Mutating an antibody Fv against YycF

The target is the bacterial transcriptional regulatory protein YycF: MVKILVAEDERDIRELIAFTLRFAGFEVELAANGAEAVERAPQVRPDLILMDVRMPRMTGYQACAALMQIPEMQSTPVVFLSAKGQESEIQEGLSVGAAQYILKPFAPDELIKQVKQILQQYGKA

The starting heavy and light variable domains are: VH: QVQLLQSGAELVRPGSSVKISCKASGYIFEDFWMHWVKQRPGQGLEWIGQILLFIDNAHYNGNFRDKATLTADKSSSTAYMHLSSLTSEDSAVYFCARPYNRRKGSDYWGQGTLVTVSA VL: DIQMTQSPASLSVSVGETVTITCRASENIRNTLIWYQQKQGKSPQLLVYAASKLADGVPSRFSGSGSGTQYSLKINSLQSEDFGSYYCQHSSYKFSTFGAGTKLEIK

Backbone model:
């Protein structure tokens, strides 16, 4: 079963994403911030990480940079969840790794479609 | 250009302590892990531990948990290693290193700091 | 506790020869293996990461291979600048360990 780690600091958004992805048949693990995502990812060993761009203390960019240095994460794509107006953070995040981004707001079907496409692109599906 | 510049050689007595510094430049210090490695004269490499500013605890090789303490200071872009209760077994060159990341196959090492523990 | 057994401990070889250095892990390390070169009196330098990927600027005569518990570094057509010590390393999120090293000397 494909496993996704979701890092999002807003509880309601985090729970909505988890519900949507679980309904589509994914196993979902959650992190409430970037530091938690970095700590949990090597234990969880997800096939994909969804990461909000802006989070307090440790941004999605910083968490992505740290994950790029973790040996267990050598093949795991990091995908940003971004809002309009965050283009500079998106560019910095993309420059650090092989991450893509998904714009918010998104329809549930569109989130599932993009996640499946990225998983296939990285040989995870 | 990335550079790690370590503090100078130390000559210390048994039972004392020493603090080695590793000043980073050429990159955003707080975004990257810093590793520490020991090499005794004529011997191999031994991993001591690692630190990242945004992670609450440093990670240690169990052999060094009661020997080494790793800290970092964002304002000076400097990582530190404190070695306590020194013995002759602690005489070594100590390196700091920023490890490779999966997108770019480059690492960066400090020049090493020689610590000599002598009666 | 993961242990790395590196062999041989030393090699005496001539320029132009081909050399293979091996590392055995006590358990499956899923290609989390790194190779370093260290010249006398210098800091280590990255050669190979993720078992088989060459670091930036490393000559193509170096190659890494292996999986599971068995890994190798191969140096084709040795050059005079290749003499020194070589170390494998298993690295994970919270722990890392080095092999004992291989000293490569001129015959």
């Amino acid at each position: 079963m494909v496993k996704i780690l979701v890092a999002e600091d807003e509880r309601d958004i985090r729970e909505l994403i988890a519900f949507t992805l679980r309904f589509a048949g994914f196993e979902v693990e959650l992190a409430a911030n970037g530091a938690e995502a970095v700590e949990r990812a090597p234990q969880v060993r997800p096939d994909l990480i969804l990461m909000d761009v802006r989070m307090p203390r440790m941004t999605g960019y910083q968490a992505c940079a740290a994950l790029m240095q973790i040996p267990e994460m050598q093949s795991t794509p990091v995908v940003f969840l971004s809002a309009k107006g965050q283009e500079s953070e998106i560019q910095e995040g993309l420059s650090v790794g092989a991450a893509q981004y998904i714009l918010k707001p998104f329809a549930p079907d569109e989130l599932i479609k993009q996640v499946k496409q990225i998983l296939q692109q990285y040989g995870k599906a | 250009q990335v550079q790690l510049l370590q503090s100078g050689a130390e000559l210390v007595r048994p039972g004392s302590s020493v603090k080695i510094s590793c000043k980073a430049s050429g990159y955003i210090f707080e975004d990257f892990w810093m590793h520490w490695v020991k090499q005794r004269p004529g011997q191999g490499l031994e991993w001591i531990g690692q630190i990242l500013l945004f992670i609450d605890n440093a990670h240690y090789n169990g052999n060094f948990r009661d020997k080494a303490t790793l800290t970092a200071d964002k304002s000076s872009s400097t990582a530190y290693m404190h070695l306590s209760s020194l013995t002759s077994e602690d005489s070594a060159v100590y390196f700091c290193a920023r490890p490779y990341n999966r997108r770019k196959g480059s690492d960066y090492w400090g020049q090493g700091t020689l610590v000599t523990v002598s009666a | 506790d993961i242990q790395m057994t590196q062999s041989p401990a030393s090699l005496s070889v001539s320029v132009g020869e081909t050399v293979t250095i091996t590392c055995r892990a006590s358990e499956n390390i899923r290609n989390t293996l790194i190779w370093y070169q260290q010249k006398q009196g210098k800091s280590p330098q990255l050669l190979v990461y993720a078992a088989s990927k060459l670091a930036d600027g490393v000559p193509s005569r170096f190659s890494g291979s292996g999986s599971g518990t068995q890994y190798s570094l191969k140096i084709n057509s040795l050059q005079s600048e290749d003499f020194g010590s070589y170390y494998c390393q298993h690295s994970s999120y919270k722990f890392s360990t080095f092999g004992a090293g291989t000293k490569l000397e001129i015959k």

The site is a largely helical face of the target with its neighboring loops. The heavy chain meets the target's Ala35, Val38, Met58, Met68, Gln69 and Gln74, while the light chain reaches its Glu39, Pro42, Ile70 and Pro71. Numbering is sequential along each chain shown. All structures and binding outcomes here are computed, not measured. Each round is compared with the baseline, the best design so far.

Round 1 puts asparagine in place of heavy-chain Tyr100, which hydrogen-bonds to the target's Gln74, and aspartate in place of light-chain Ser92, which grazes its Pro71 and Glu72. Predicted binding moves sharply downward, and the baseline stays. No reliable complex emerges. Losing the ring or placing an acid near Glu72 could be responsible.

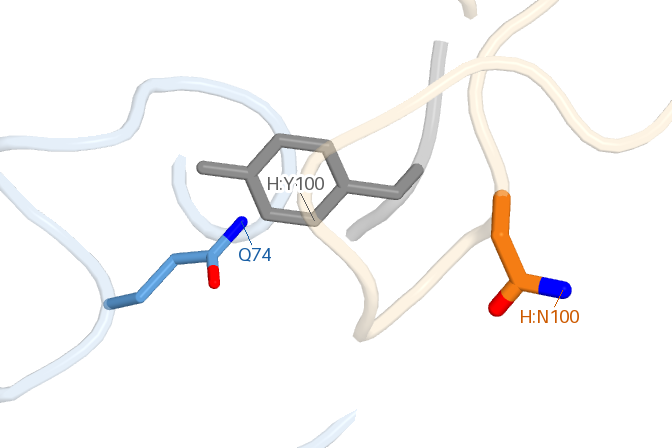
Asparagine in place of heavy-chain Tyr100 near target Gln74, with the old side chain gray, the new one orange and target residues blue. These views use one predicted model apiece and draw its polar contacts as dashes; the text goes by what most predictions agree on, which may be fewer bonds.

In round 2, serine goes in place of heavy-chain Glu30, which only brushes the target's Gln62. We see tighter predicted binding, and Ser30 joins the baseline. Serine is just as peripheral, but heavy-chain Asp31 gains a backbone hydrogen bond to the target's Gln69, while heavy-chain Pro99 and Tyr100 lose their hydrogen bonds to the target. These shifts do not clearly explain the gain.

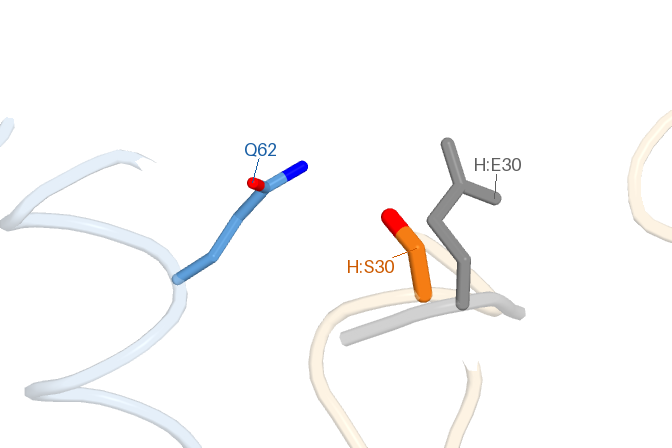
Serine in place of heavy-chain Glu30, beside target Gln62.

Round 3 tries tyrosine in place of heavy-chain Arg102 and tryptophan in place of light-chain Ser91. The arginine lies against the target's Met68 and Gln74 and hydrogen-bonds to the backbone of its Met68, Met73, Gln74 and Thr76; the serine skims its Pro71. The pair produces a predicted loss in binding and is dropped. Trp91 meets the target's Gln69, Ile70 and Pro71, but Tyr102 keeps only contact with Gln74. The added packing probably cannot repay the lost hydrogen bonds.

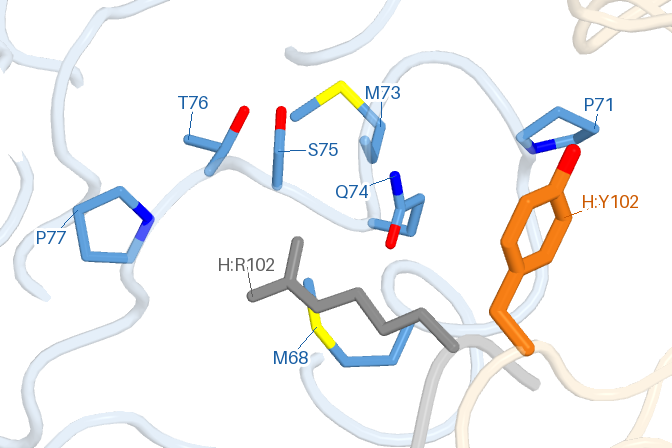
Tyrosine in place of heavy-chain Arg102, with target Met68 and the Met73 to Pro77 stretch.

Round 4 brings threonine in place of heavy-chain Asn101, which rests on the target's Met68, and arginine in place of heavy-chain Gly105, which has no steady contact. The expected result is an improvement in binding, and both are kept. Thr101 touches the target's Gln69 as well as Met68, and light-chain Lys94 gains a salt bridge to its Glu39. Arg105 makes no lasting contact. Threonine's branched side chain may fit more snugly, but neither mutation is tested alone.

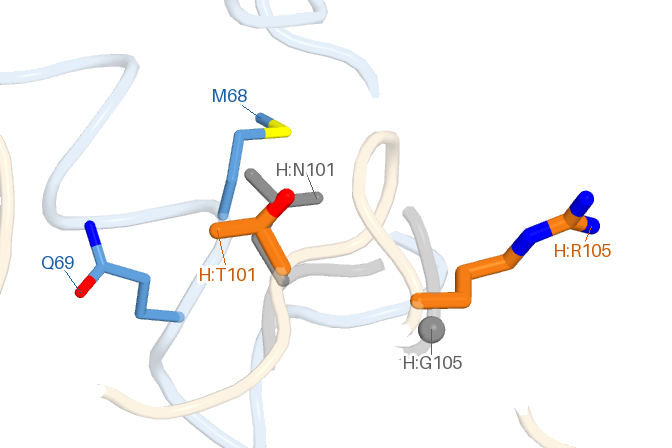
Threonine and arginine in place of heavy-chain Asn101 and Gly105, with target Met68 and Gln69.

Round 5 places tryptophan in place of heavy-chain Leu52, which just reaches the target's Met58 and Ala66. Predicted binding would probably be about the same, so the baseline holds. The large ring covers the target's Ala35, Val38, Met58 and Ala66, but heavy-chain Ile55 loses its contacts with Ala35, Val38 and Met58. One hydrophobic residue seems simply to take over from another.

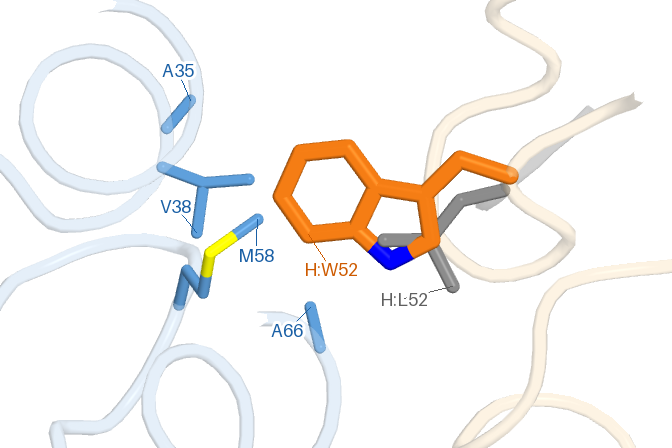
Tryptophan in place of heavy-chain Leu52, among target Ala35, Val38, Met58 and Ala66.

Round 6 combines leucine in place of heavy-chain Arg102, with its bonds to the target backbone, and arginine in place of light-chain Tyr93. That tyrosine lies across the target's Val38, Glu39, Pro42 and Ile70 and hydrogen-bonds to Glu39. The pair is likely detrimental to predicted binding and is set aside. Leu102 touches only the target's Gln74, and Arg93 settles against its Pro42 and Gln43 without pairing with Glu39. Both positions give up packing and hydrogen bonds, so either may contribute.

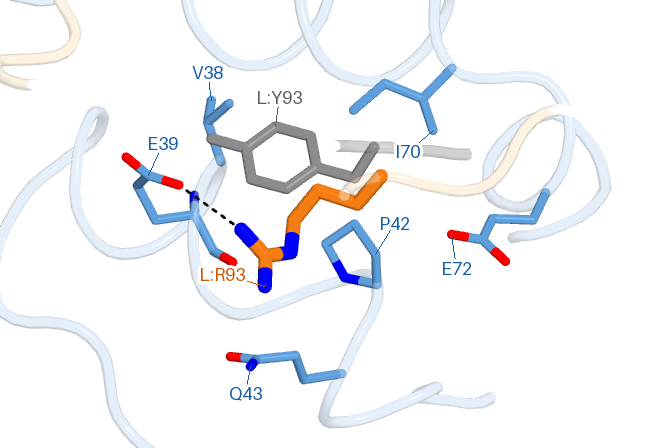
Arginine in place of light-chain Tyr93, near target Val38, Glu39, Pro42, Gln43 and Ile70.

Round 7 uses aspartate in place of heavy-chain Phe32, which leans on the target's Gln69, and asparagine in place of light-chain Ser91, at the edge of its Pro71. Modelled binding moves steeply downward, and neither is kept. The model cannot place the antibody with confidence. Swapping an interface ring for a small charged group is a plausible cause, though Asn91 may share the blame.

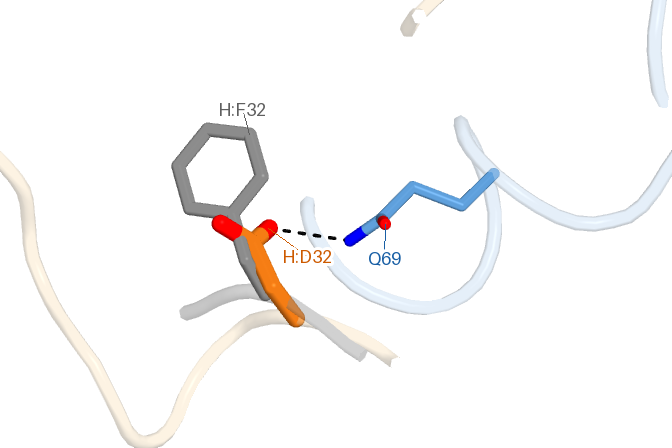
Aspartate in place of heavy-chain Phe32, beside target Gln69.

Round 8 pairs phenylalanine in place of heavy-chain Trp33 with tryptophan in place of heavy-chain Leu52. Trp33 contacts the target's Gln69 and bonds to it through the backbone, while Leu52 skims its Met58 and Ala66. We see tighter predicted binding, and both enter the baseline. Phe33 keeps the hold on Gln69 and adds the target's Ala66 and Ile70, while Trp52 again takes over from heavy-chain Ile55. Since Trp52 alone was neutral, the gain appears to need Phe33, whose smaller ring may seat better or make room for the new tryptophan.

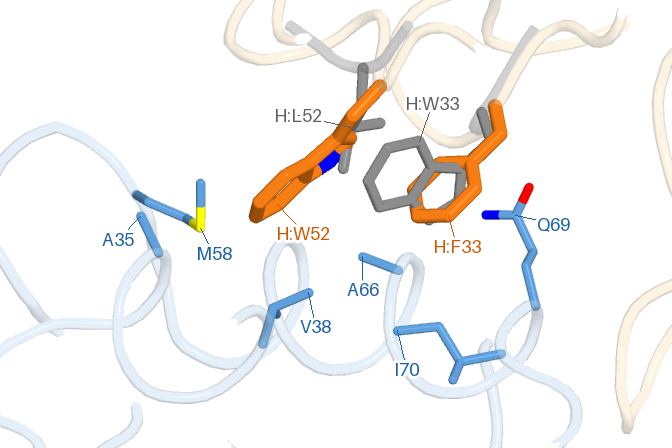
Phenylalanine and tryptophan in place of heavy-chain Trp33 and Leu52, with target Ala35, Val38, Met58, Ala66, Gln69 and Ile70.

Round 9 tests threonine in place of heavy-chain Ser106, which has no regular contact with the target. It produces essentially no net change in predicted binding and is not adopted. Threonine also stays clear, so its extra methyl presumably has nothing to engage.

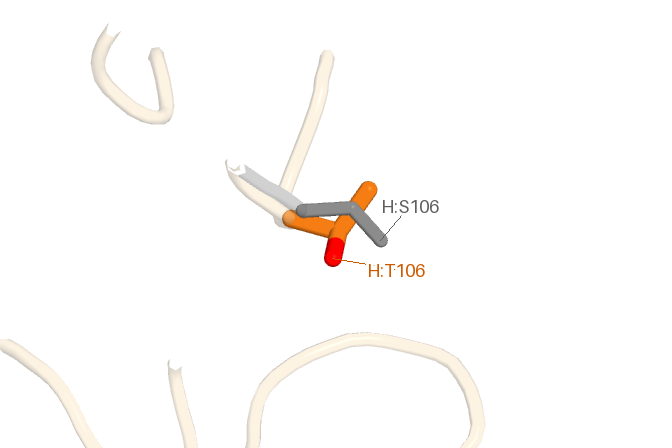
Threonine in place of heavy-chain Ser106, with no target residue close enough to draw.

Round 10 introduces tyrosine in place of heavy-chain Phe33, which contacts the target's Ala66, Gln69 and Ile70, and threonine in place of light-chain Ser91, near its Pro71. The expected result is a large loss of binding, leaving the baseline unchanged. Tyr33 loses Ile70, heavy-chain Trp52 loses the target's Ala35 and Val38, and Thr91 remains marginal. The added hydroxyl may suit this hydrophobic spot poorly, although the two mutations are not separated.

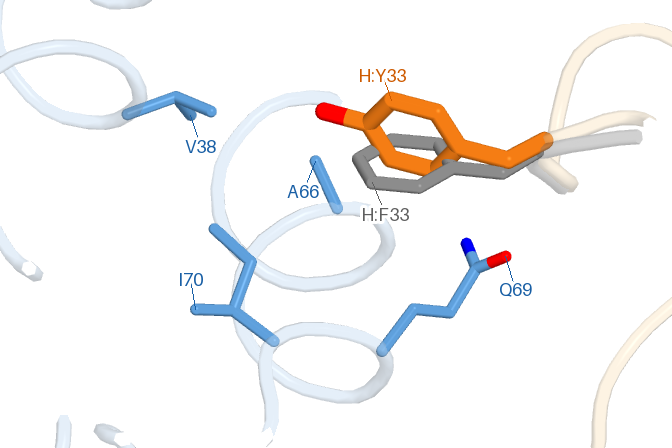
Tyrosine in place of heavy-chain Phe33, near target Val38, Ala66, Gln69 and Ile70.

Round 11 has lysine in place of heavy-chain Asn57, which grazes the target's Glu39, and threonine in place of heavy-chain Ser106, clear of the target. Predicted binding would probably be compromised, so both are discarded. Lys57 forms no salt bridge, and heavy-chain Trp52 shifts toward Glu39, leaving the target's Ala35, Met58 and Ala66. Thr106 alone was neutral, which points to the lysine.

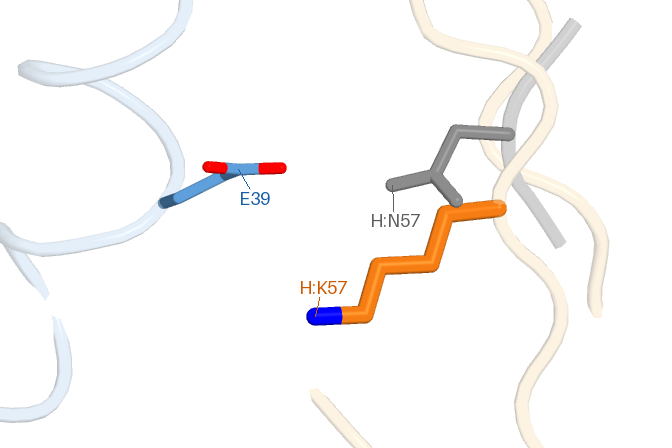
Lysine in place of heavy-chain Asn57, beside target Glu39.

Round 12 sets leucine in place of heavy-chain Phe33, against the target's Ala66, Gln69 and Ile70, and isoleucine in place of heavy-chain Arg102, bonded to the target backbone. The pair is predicted to be detrimental to binding, and the baseline stands. Leu33 retains only its backbone bond to Gln69, Ile102 touches only the target's Met68, and the antibody shifts position. These aliphatic side chains seem unable to replace the ring's packing or arginine's hydrogen bonds.

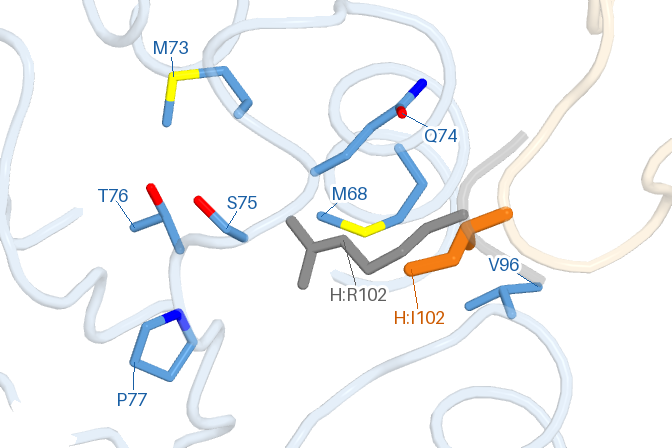
Isoleucine in place of heavy-chain Arg102, with target Met68, Met73, Gln74, Thr76 and Val96.

Round 13 offers phenylalanine in place of heavy-chain Trp52, which spans the target's Ala35, Val38, Met58 and Ala66, and asparagine in place of light-chain Lys94, the salt-bridge partner of its Glu39. Per the model, binding moves downward, and neither is retained. Phe52 reaches only Ala66, and the salt bridge disappears. Either loss could matter, and a new hydrogen bond from heavy-chain Asn57 to Glu39 apparently does not compensate.

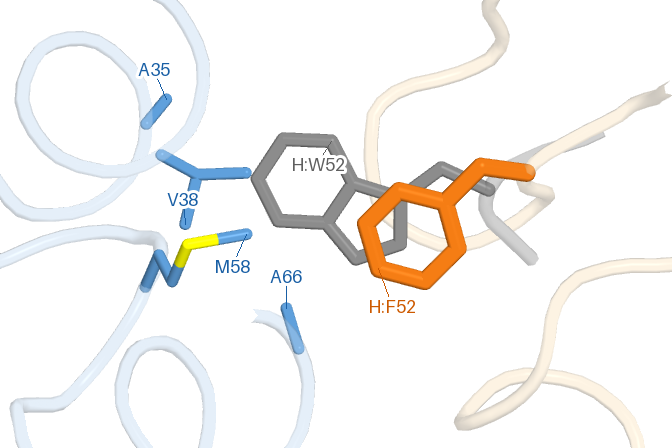
Phenylalanine in place of heavy-chain Trp52, among target Ala35, Val38, Met58 and Ala66.

Round 14 puts leucine in place of heavy-chain Phe32, against the target's Gln69, and leucine in place of light-chain Tyr93, which hydrogen-bonds to its Glu39. We see far looser predicted binding, and the baseline remains. Both leucines preserve the old packing partners, but Glu39 loses the tyrosine's hydrogen bond and its salt bridge with light-chain Lys94. That may contribute, though the contacts do not fully explain so large a drop.

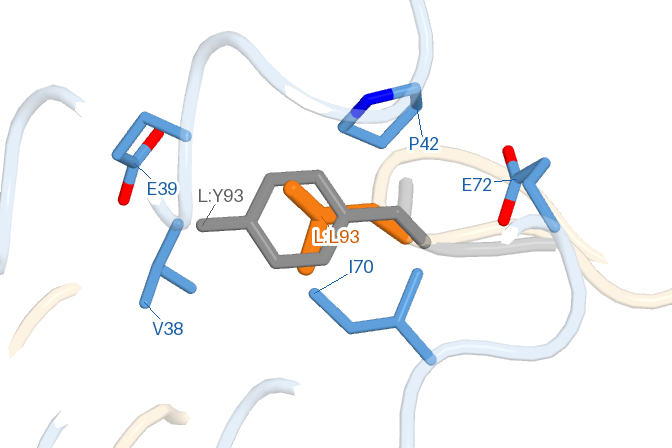
Leucine in place of light-chain Tyr93, near target Glu39, Pro42, Ile70 and Glu72.

The best design comes from round 8 and carries heavy-chain Ser30, Phe33, Trp52, Thr101 and Arg105. It has a confidently modelled interface and is predicted to bind far better than the start: VH: QVQLLQSGAELVRPGSSVKISCKASGYIFSDFFMHWVKQRPGQGLEWIGQIWLFIDNAHYNGNFRDKATLTADKSSSTAYMHLSSLTSEDSAVYFCARPYTRRKRSDYWGQGTLVTVSA VL: DIQMTQSPASLSVSVGETVTITCRASENIRNTLIWYQQKQGKSPQLLVYAASKLADGVPSRFSGSGSGTQYSLKINSLQSEDFGSYYCQHSSYKFSTFGAGTKLEIK

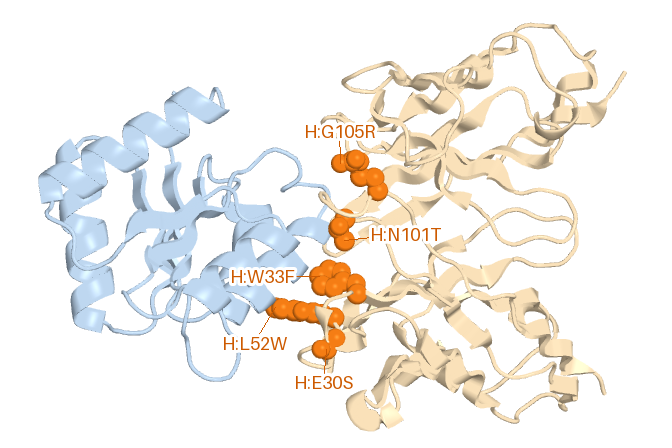
The whole final complex, with the target pale blue, the antibody pale orange and side chains that differ from the start as orange spheres.

The predictions favor a binder that surrounds the target's Gln69, with phenylalanines at heavy-chain 32 and 33 and threonine at 101. Beside Phe33, heavy-chain Trp52 covers the hydrophobic patch of the target's Ala35, Val38, Met58 and Ala66. The target backbone at Met73, Gln74 and Thr76 appears to want the long hydrogen-bond donor that heavy-chain Arg102 supplies. Its Glu39 is served by the hydroxyl of light-chain Tyr93 and the charge of light-chain Lys94. At the edge, serine is favored over glutamate at heavy-chain 30.

The predictions argue against replacing heavy-chain Arg102, removing the rings at heavy-chain 32, 33 and 100 or light-chain 93, adding a hydroxyl at heavy-chain 33, placing lysine at heavy-chain 57, or enlarging light-chain Ser91. Most of these warnings come from paired mutations, so they apply more firmly to the combinations than to any single position.